Target, the addiction module toxin RelE from Thermoactinomycetaceae: MIEKYHPQFRDDLLFIASRLGRKRFQEFLIQLDRAIVQVIRNPYKAARLKYPPLTGFRKKKFFSVARPRKRQRPDLRLIYRYIPEKKTIYFAAVGFRIAQKPRNPHDVYQRAKKRDLSEGIENNSSSN

Starting nanobody: EVQLVESGGGLVKPGGSLRLSCAASGFFFEFLALAWFRQAPGKEREFVSAISRGGSTYYADSVKGRFTISRDNAKNSLYLQMNSLRAEDTAVYYCAASFLLRSPVNLNRYFVWGQGTLVTVSS

In silico complex, binder last:
């Protein structure tokens, strides 16, 4: 399985670090690695996103902490697309889900929508 | 912005030693997984060594026992002690950083790269 990351994926990690501070960011990194492993094991399991420009991408929900409270909802999303022809998973974004209105620019879907996602689109560039 | 700057390269005779340094800025250094790669002219960039956030070390077979990777979180610095140098070690050495160390040999895991420092091992 080939793993590719959008260049701005690092900016997502830096933003999360700024929100969480040192202790919580360390735990977040462990949870992120586990989420990535789960996506690699079954890239079809996570729900698909319906709307442009994220059509065909999937969202893996996960917790920023190892031991969430009972009934706590997952606070993070890992946005990716699986390209089976290339055996490649393209990770487009990671961040907090911030559902409040008006839409928060740091919400993970708002961050992802602003990106050039052309590399992650099934229609692969130079093939005609 | 995260930046990496290598230093300590130079000319050394076979059997000699060098110590490479990589200074990092612009992030919480203690959360970075760090690596050294090298590229000889006309060859692909190849893995040399990596160190996890927790200090676990990894080495390519070709350098194991001769090279030692280390980190100093207080100085935001990564090091490579290279002993028993051989002509085959001649390359530009790069430091690299990631938050993820699942496959340390995989170049795609590293989101920040230094500009490189030249090591020449010659008689």
């Amino acid at each position: 399985m080939i793993e590719k990351y959008h260049p701005q994926f690092r900016d997502d990690l830096l933003f999360i670090a700024s929100r969480l501070g040192r202790k919580r960011f360390q735990e977040f990194l462990i949870q992120l690695d586990r989420a990535i492993v789960q996506v690699i094991r079954n890239p079809y399991k996570a729900a698909r996103l319906k709307y442009p420009p994220l059509t065909g991408f999937r969202k893996k929900k996960f917790f920023s902490v190892a031991r969430p409270r009972k009934r706590q909802r997952p606070d993070l999303r890992l946005i990716y697309r699986y390209i089976p022809e290339k055996k490649t998973i393209y990770f487009a974004a990671v961040g907090f889900r911030i559902a409040q209105k008006p839409r928060n620019p740091h919400d993970v879907y708002q961050r992802a929508k602003k990106r050039d996602l052309s590399e992650g689109i099934e229609n692969n560039s130079s093939s005609n | 912005e995260v930046q990496l700057v290598e230093s300590g390269g130079g000319l050394v005779k076979p059997g000699g030693s060098l110590r490479l340094s990589c200074a990092a800025s612009g992030f919480f250094f203690e959360f970075l997984a760090l690596a050294w790669f090298r590229q000889a002219p006309g060859k692909e960039r190849e893995f040399v060594s990596a160190i996890s956030r927790g200090g676990s070390t990894y080495y390519a077979d070709s350098v194991k026992g001769r090279f030692t990777i280390s980190r100093d979180n207080a100085k935001n610095s990564l090091y490579l002690q290279m002993n028993s140098l051989r002509a085959e070690d001649t390359a530009v050495y790069y430091c690299a950083a990631s938050f993820l160390l699942r496959s340390p040999v995989n170049l795609n895991r590293y989101f920040v790269w230094g500009q490189g420092t030249l090591v020449t091992v010659s008689s």

The site is mostly helical, with a strand contributing E3 and Y5. Target L13, L14, A17, F25 and L29 offer a hydrophobic surface to phenylalanines in the binder's CDR1 and CDR3 loops, while target E3 and R22 form salt bridges.

All structures and binding effects here come from computation rather than measurement. Numbering is sequential along each chain, and residues belong to the binder unless marked as the target's.

## Design 1: A33V

A33 in CDR1 makes no lasting target contact. What does a bulkier valine do?

Result: Predicted affinity is essentially unchanged. Valine does not engage the target either, and the starting nanobody remains the parent sequence.

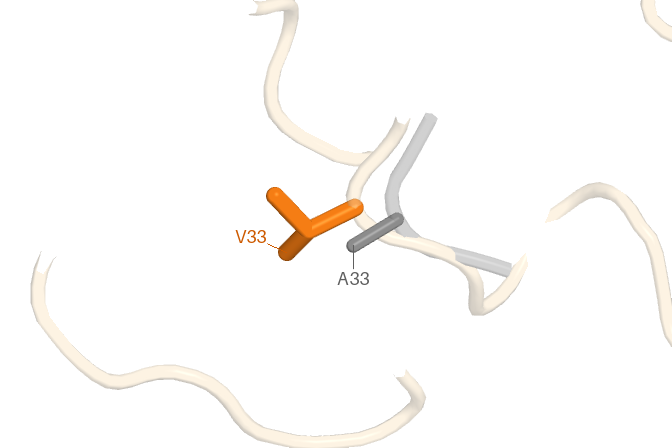
A33V, with no target residue near enough to draw; close-ups show old side chains gray, new ones orange and target residues blue. Dashes in these pictures mark polar contacts in a single prediction; a bond that most other predictions lack is treated as absent in the text.

## Design 2: L32T

Neighboring L32 also lacks a steady contact. Does a smaller, polar threonine matter?

Result: Predicted affinity rises sharply, and L32T enters the parent sequence. T32 stays off the target, but CDR3 gains contacts with target D33 and the E3 backbone, while contacts with target L14 and I36 are lost. The effect is probably indirect, through loop positioning.

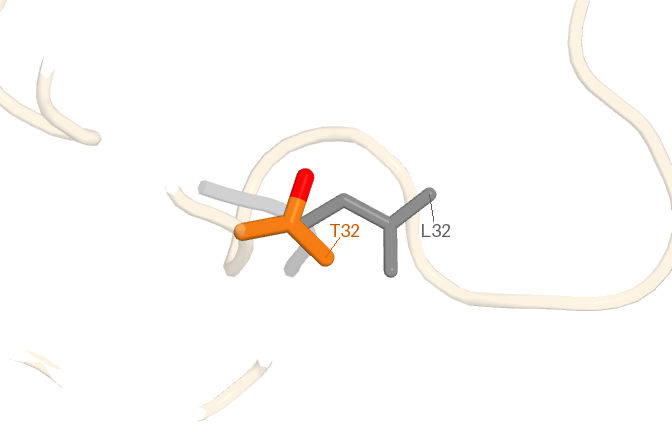
L32T, with no target residue close enough to draw.

## Design 3: F31L

F31 in CDR1 lies against target R22, Q26 and L29. How does leucine compare?

Result: The edit is predicted to strengthen binding and is carried forward. L31 retains only target Q26, so the contacts do not explain the gain.

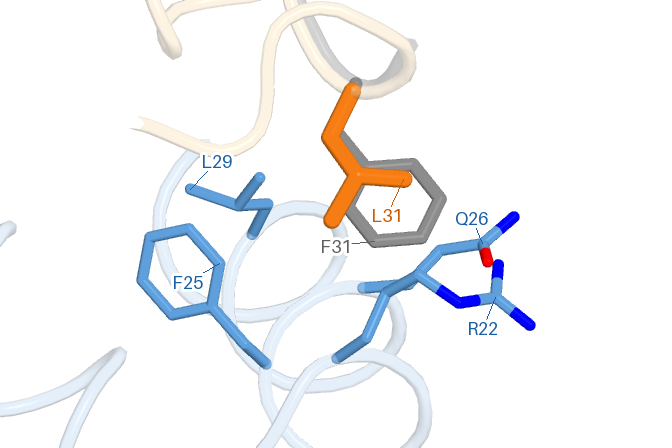
F31L beside target R22, F25, Q26 and L29.

## Design 4: L31H

L31 now rests on target Q26. Would polar histidine suit this spot?

Result: The modelled interaction gets weaker, so leucine stays. H31 keeps that contact and hydrogen-bonds to the target R22 backbone, but R102 loses its salt bridge to target D33, which may outweigh the new bond.

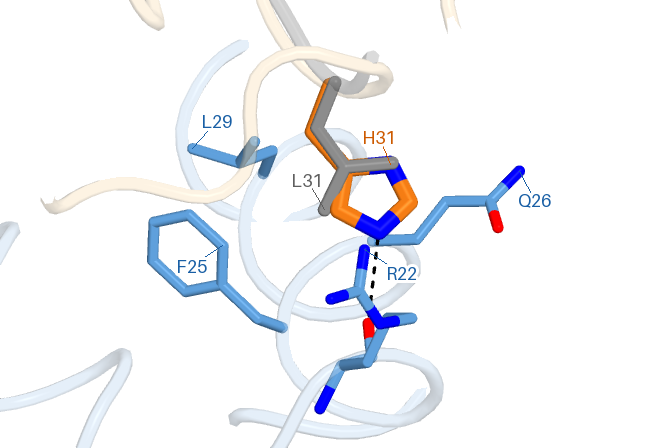
L31H beside target R22, F25, Q26 and L29.

## Design 5: L100I, F111G, V112A

In CDR3, L100 touches target Y5, F111 covers target Y5, F9, R10 and L13, and V112 grazes target R10. What happens when all three change?

Result: Predicted affinity holds about level, and the parent sequence stands. G111 keeps only a backbone hydrogen bond to target R10, I100 adds target F9, and R102 switches from target D33 to E3. Gains may offset losses.

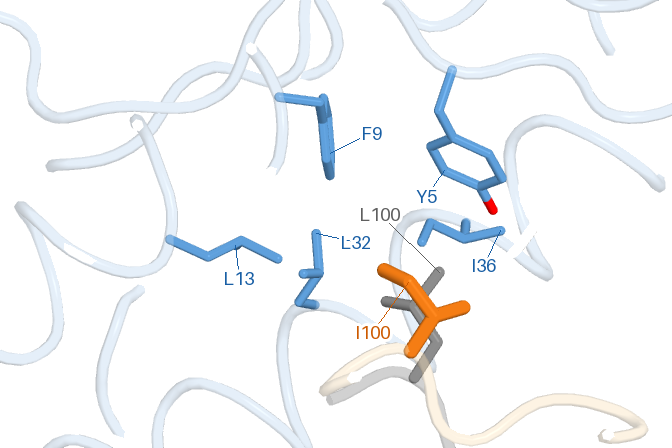
L100I among target Y5, F9, L13, L32 and I36.

## Design 6: E30D, L31A, F99N

E30 and L31 meet target R22 and Q26 respectively, while F99 in CDR3 sits on target L13, L14, F25 and L29. How do smaller residues fare?

Result: The calculation disfavors the set. D30 forms a salt bridge with target R22 and A31 touches target F25, but N99 loses target L14. A polar amide on hydrophobic surface is a plausible cost, though no edit is isolated.

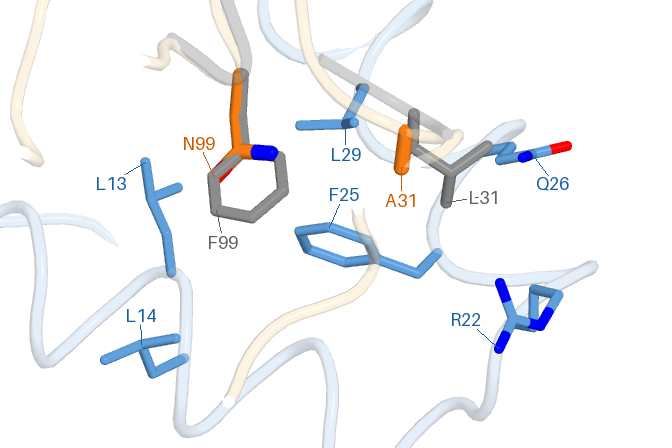
F99N and L31A with target L13, L14, R22, F25, Q26 and L29.

## Design 7: F28S, L101P, R102L

F28 in CDR1 nestles against target A17, G21, R22 and F25. In CDR3, L101 skims target D33, while R102 pairs with it and touches target V37. What follows from replacing them?

Result: Predicted affinity falls. P101 contacts target D33, but S28 and L102 both disengage. Losing the ring, the salt bridge or both probably accounts for it.

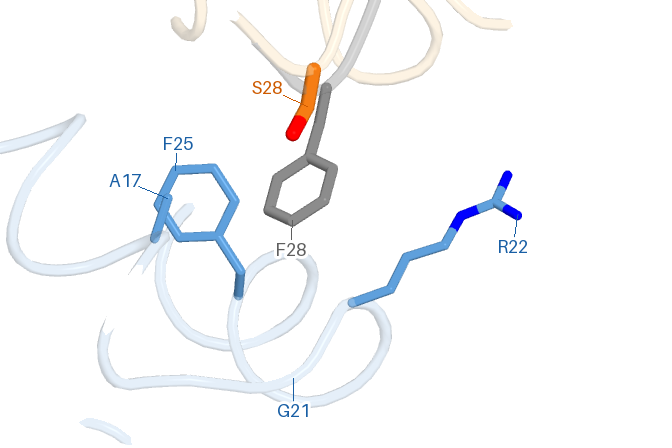
F28S with target A17, G21, R22 and F25.

## Design 8: F99W, L101P, F111L

F99 occupies the hydrophobic patch, L101 brushes target D33, and F111 spans target Y5, F9, R10 and L13. What if 99 grows, 101 stiffens and 111 shrinks?

Result: The modelled interaction gets stronger, and all three edits join the parent sequence. W99 keeps the same partners, P101 settles against target D33, and L111 retains target Y5 and R10. The larger ring may cover the patch more fully, but the credit cannot be divided.

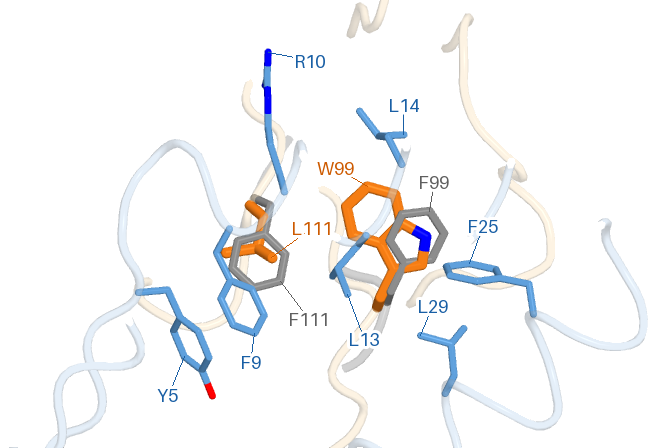
F99W and F111L with target Y5, F9, R10, L13, L14, F25 and L29.

## Design 9: W99E

W99 covers target L13, L14, F25 and L29, close to target R10. How does a negative charge fare here?

Result: Predicted affinity is far lower. E99 forms a salt bridge with target R10 but loses target L14. Stripping water from a carboxylate among hydrophobic residues likely costs more than the ion pair repays.

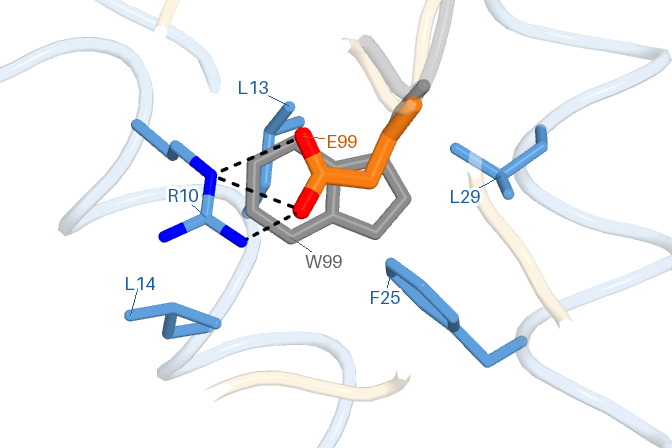
W99E with target R10, L13, L14, F25 and L29.

## Design 10: L111I

L111 leans on target Y5 and R10. Does its isomer behave differently?

Result: Isoleucine is predicted to weaken binding, despite keeping both partners. R109 gains contacts, but N108 loses its hydrogen bond to the target E3 backbone. Branching nearer the main chain may shift the loop.

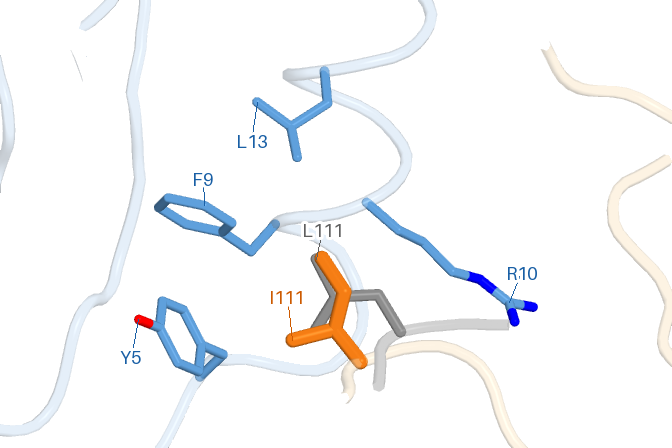
L111I with target Y5, F9, R10 and L13.

## Design 11: E30D

E30 now only grazes target R22. What does a shorter acid change?

Result: Predicted affinity hardly moves, and E30 stays. D30 makes a salt bridge with target R22, but competition from water may leave it worth little.

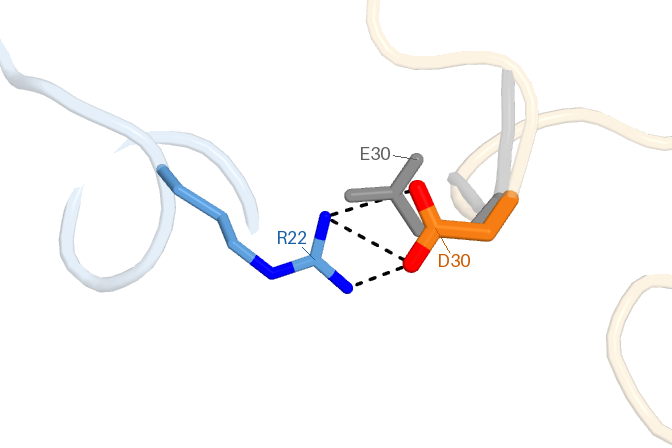
E30D beside target R22.

## Design 12: G26M

G26 in CDR1 is just within reach of target L14. What does adding a long side chain do?

Result: The edit is disfavored by the calculation. M26 finds no steady partner, and amid other shifts L31 loses a contact with target F25. The loop may need glycine's flexibility.

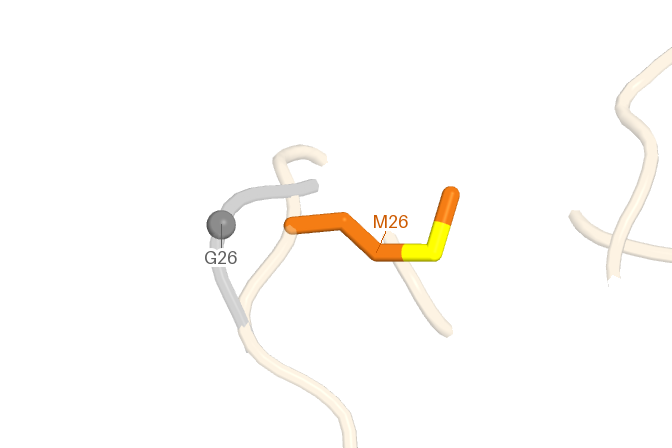
G26M, with no target residue near enough to show.

## Design 13: F28I, L100R, N106V

F28 contacts target A17, G21, R22 and F25. In CDR3, L100 meets target Y5 and L32, and N106 brushes target E3. How does this combination do?

Result: Predicted affinity falls steeply. R100 forms salt bridges with target E3 and D33, but R102 loses its own to target D33. I28 merely skims target F25, and V106 disengages. Lost hydrophobic packing and competing arginines could both contribute.

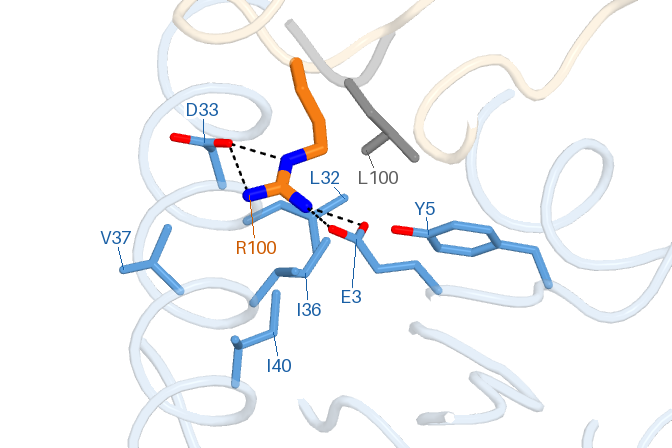
L100R with target E3, Y5, L32, D33 and I36.

## Design 14: F28Y

F28 lies along target A17, G21, R22 and F25. Does a hydroxyl on the ring matter?

Result: The calculation has no clear preference, so F28 remains. Y28 keeps these partners and hydrogen-bonds to the target R22 backbone. The shared ring seems to do the work.

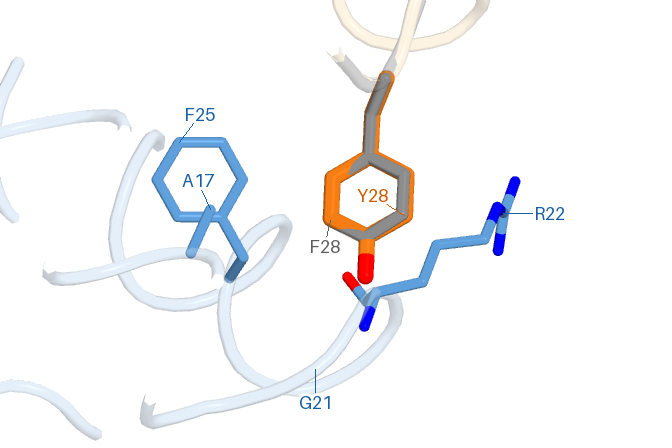
F28Y with target A17, G21, R22 and F25.

## Design 15: L100Y

L100 touches target Y5 and L32. How does an aromatic residue compare?

Result: Predicted affinity is lower, although Y100 keeps both and adds target I36. The contacts do not explain this; the ring may fit awkwardly.

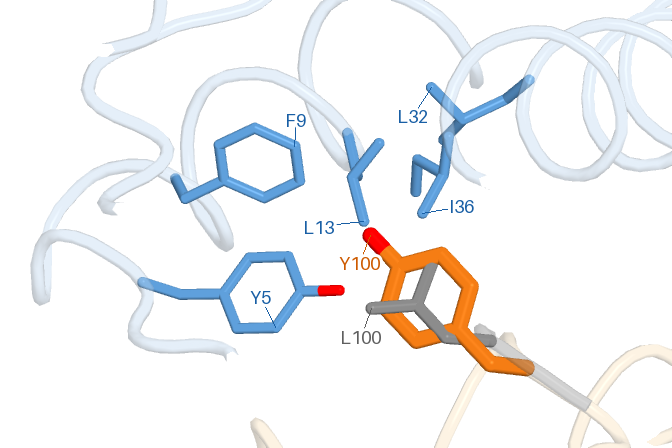
L100Y among target Y5, F9, L13, L32 and I36.

## Design 16: E30D, W99F, L111F

E30 grazes target R22, W99 covers the hydrophobic patch, and L111 meets target Y5 and R10. What if both phenylalanines return, alongside aspartate?

Result: The modelled interaction gets weaker, even though D30 pairs with target R22 and F111 adds target F9 and L13. Since E30D alone is neutral, W99, L111 or both probably outperform phenylalanine.

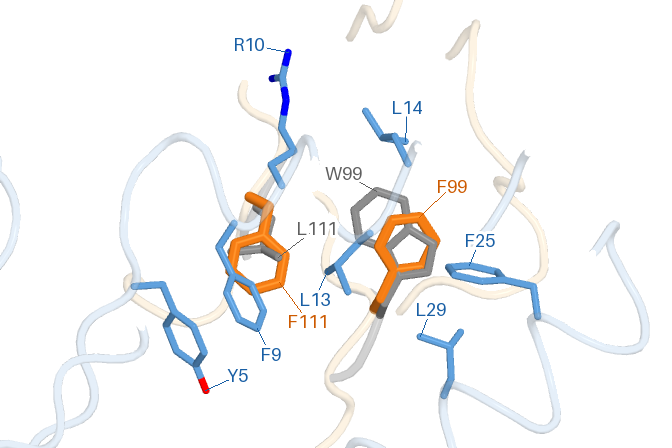
W99F and L111F with target Y5, F9, R10, L13, L14, F25 and L29.

## What this target wants

Design 8 is the best overall, carrying F31L, L32T, F99W, L101P and F111L, with predicted affinity far above the start.

Its sequence: EVQLVESGGGLVKPGGSLRLSCAASGFFFELTALAWFRQAPGKEREFVSAISRGGSTYYADSVKGRFTISRDNAKNSLYLQMNSLRAEDTAVYYCAASWLPRSPVNLNRYLVWGQGTLVTVSS

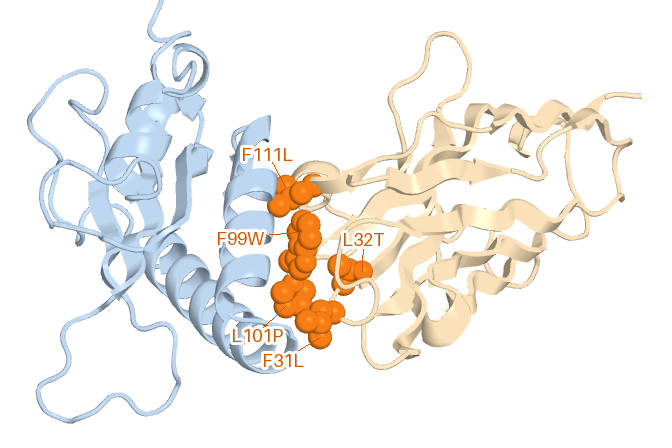
The final complex, target pale blue and binder pale orange, with side chains changed from the start as orange spheres.

The predictions favor aromatic anchors: tryptophan at 99 over target L13, L14, F25 and L29, and phenylalanine or tyrosine at 28 against target A17, G21, R22 and F25. Around these they favor leucines at 31, 100 and 111, with threonine at 32 apparently helping indirectly. Proline at 101 is compatible, though never tested alone. The favored polar contacts join R102 to target D33, and N108 and R109 to target E3.

The calculation argues against an acid at 99, histidine at 31, methionine at 26, tyrosine at 100 and isoleucine at 111. Combined edits also suggest avoiding asparagine at 99 and loss of the ring at 28. An added salt bridge or hydrogen bond does not by itself ensure higher predicted affinity, especially when hydrophobic packing is given up for it.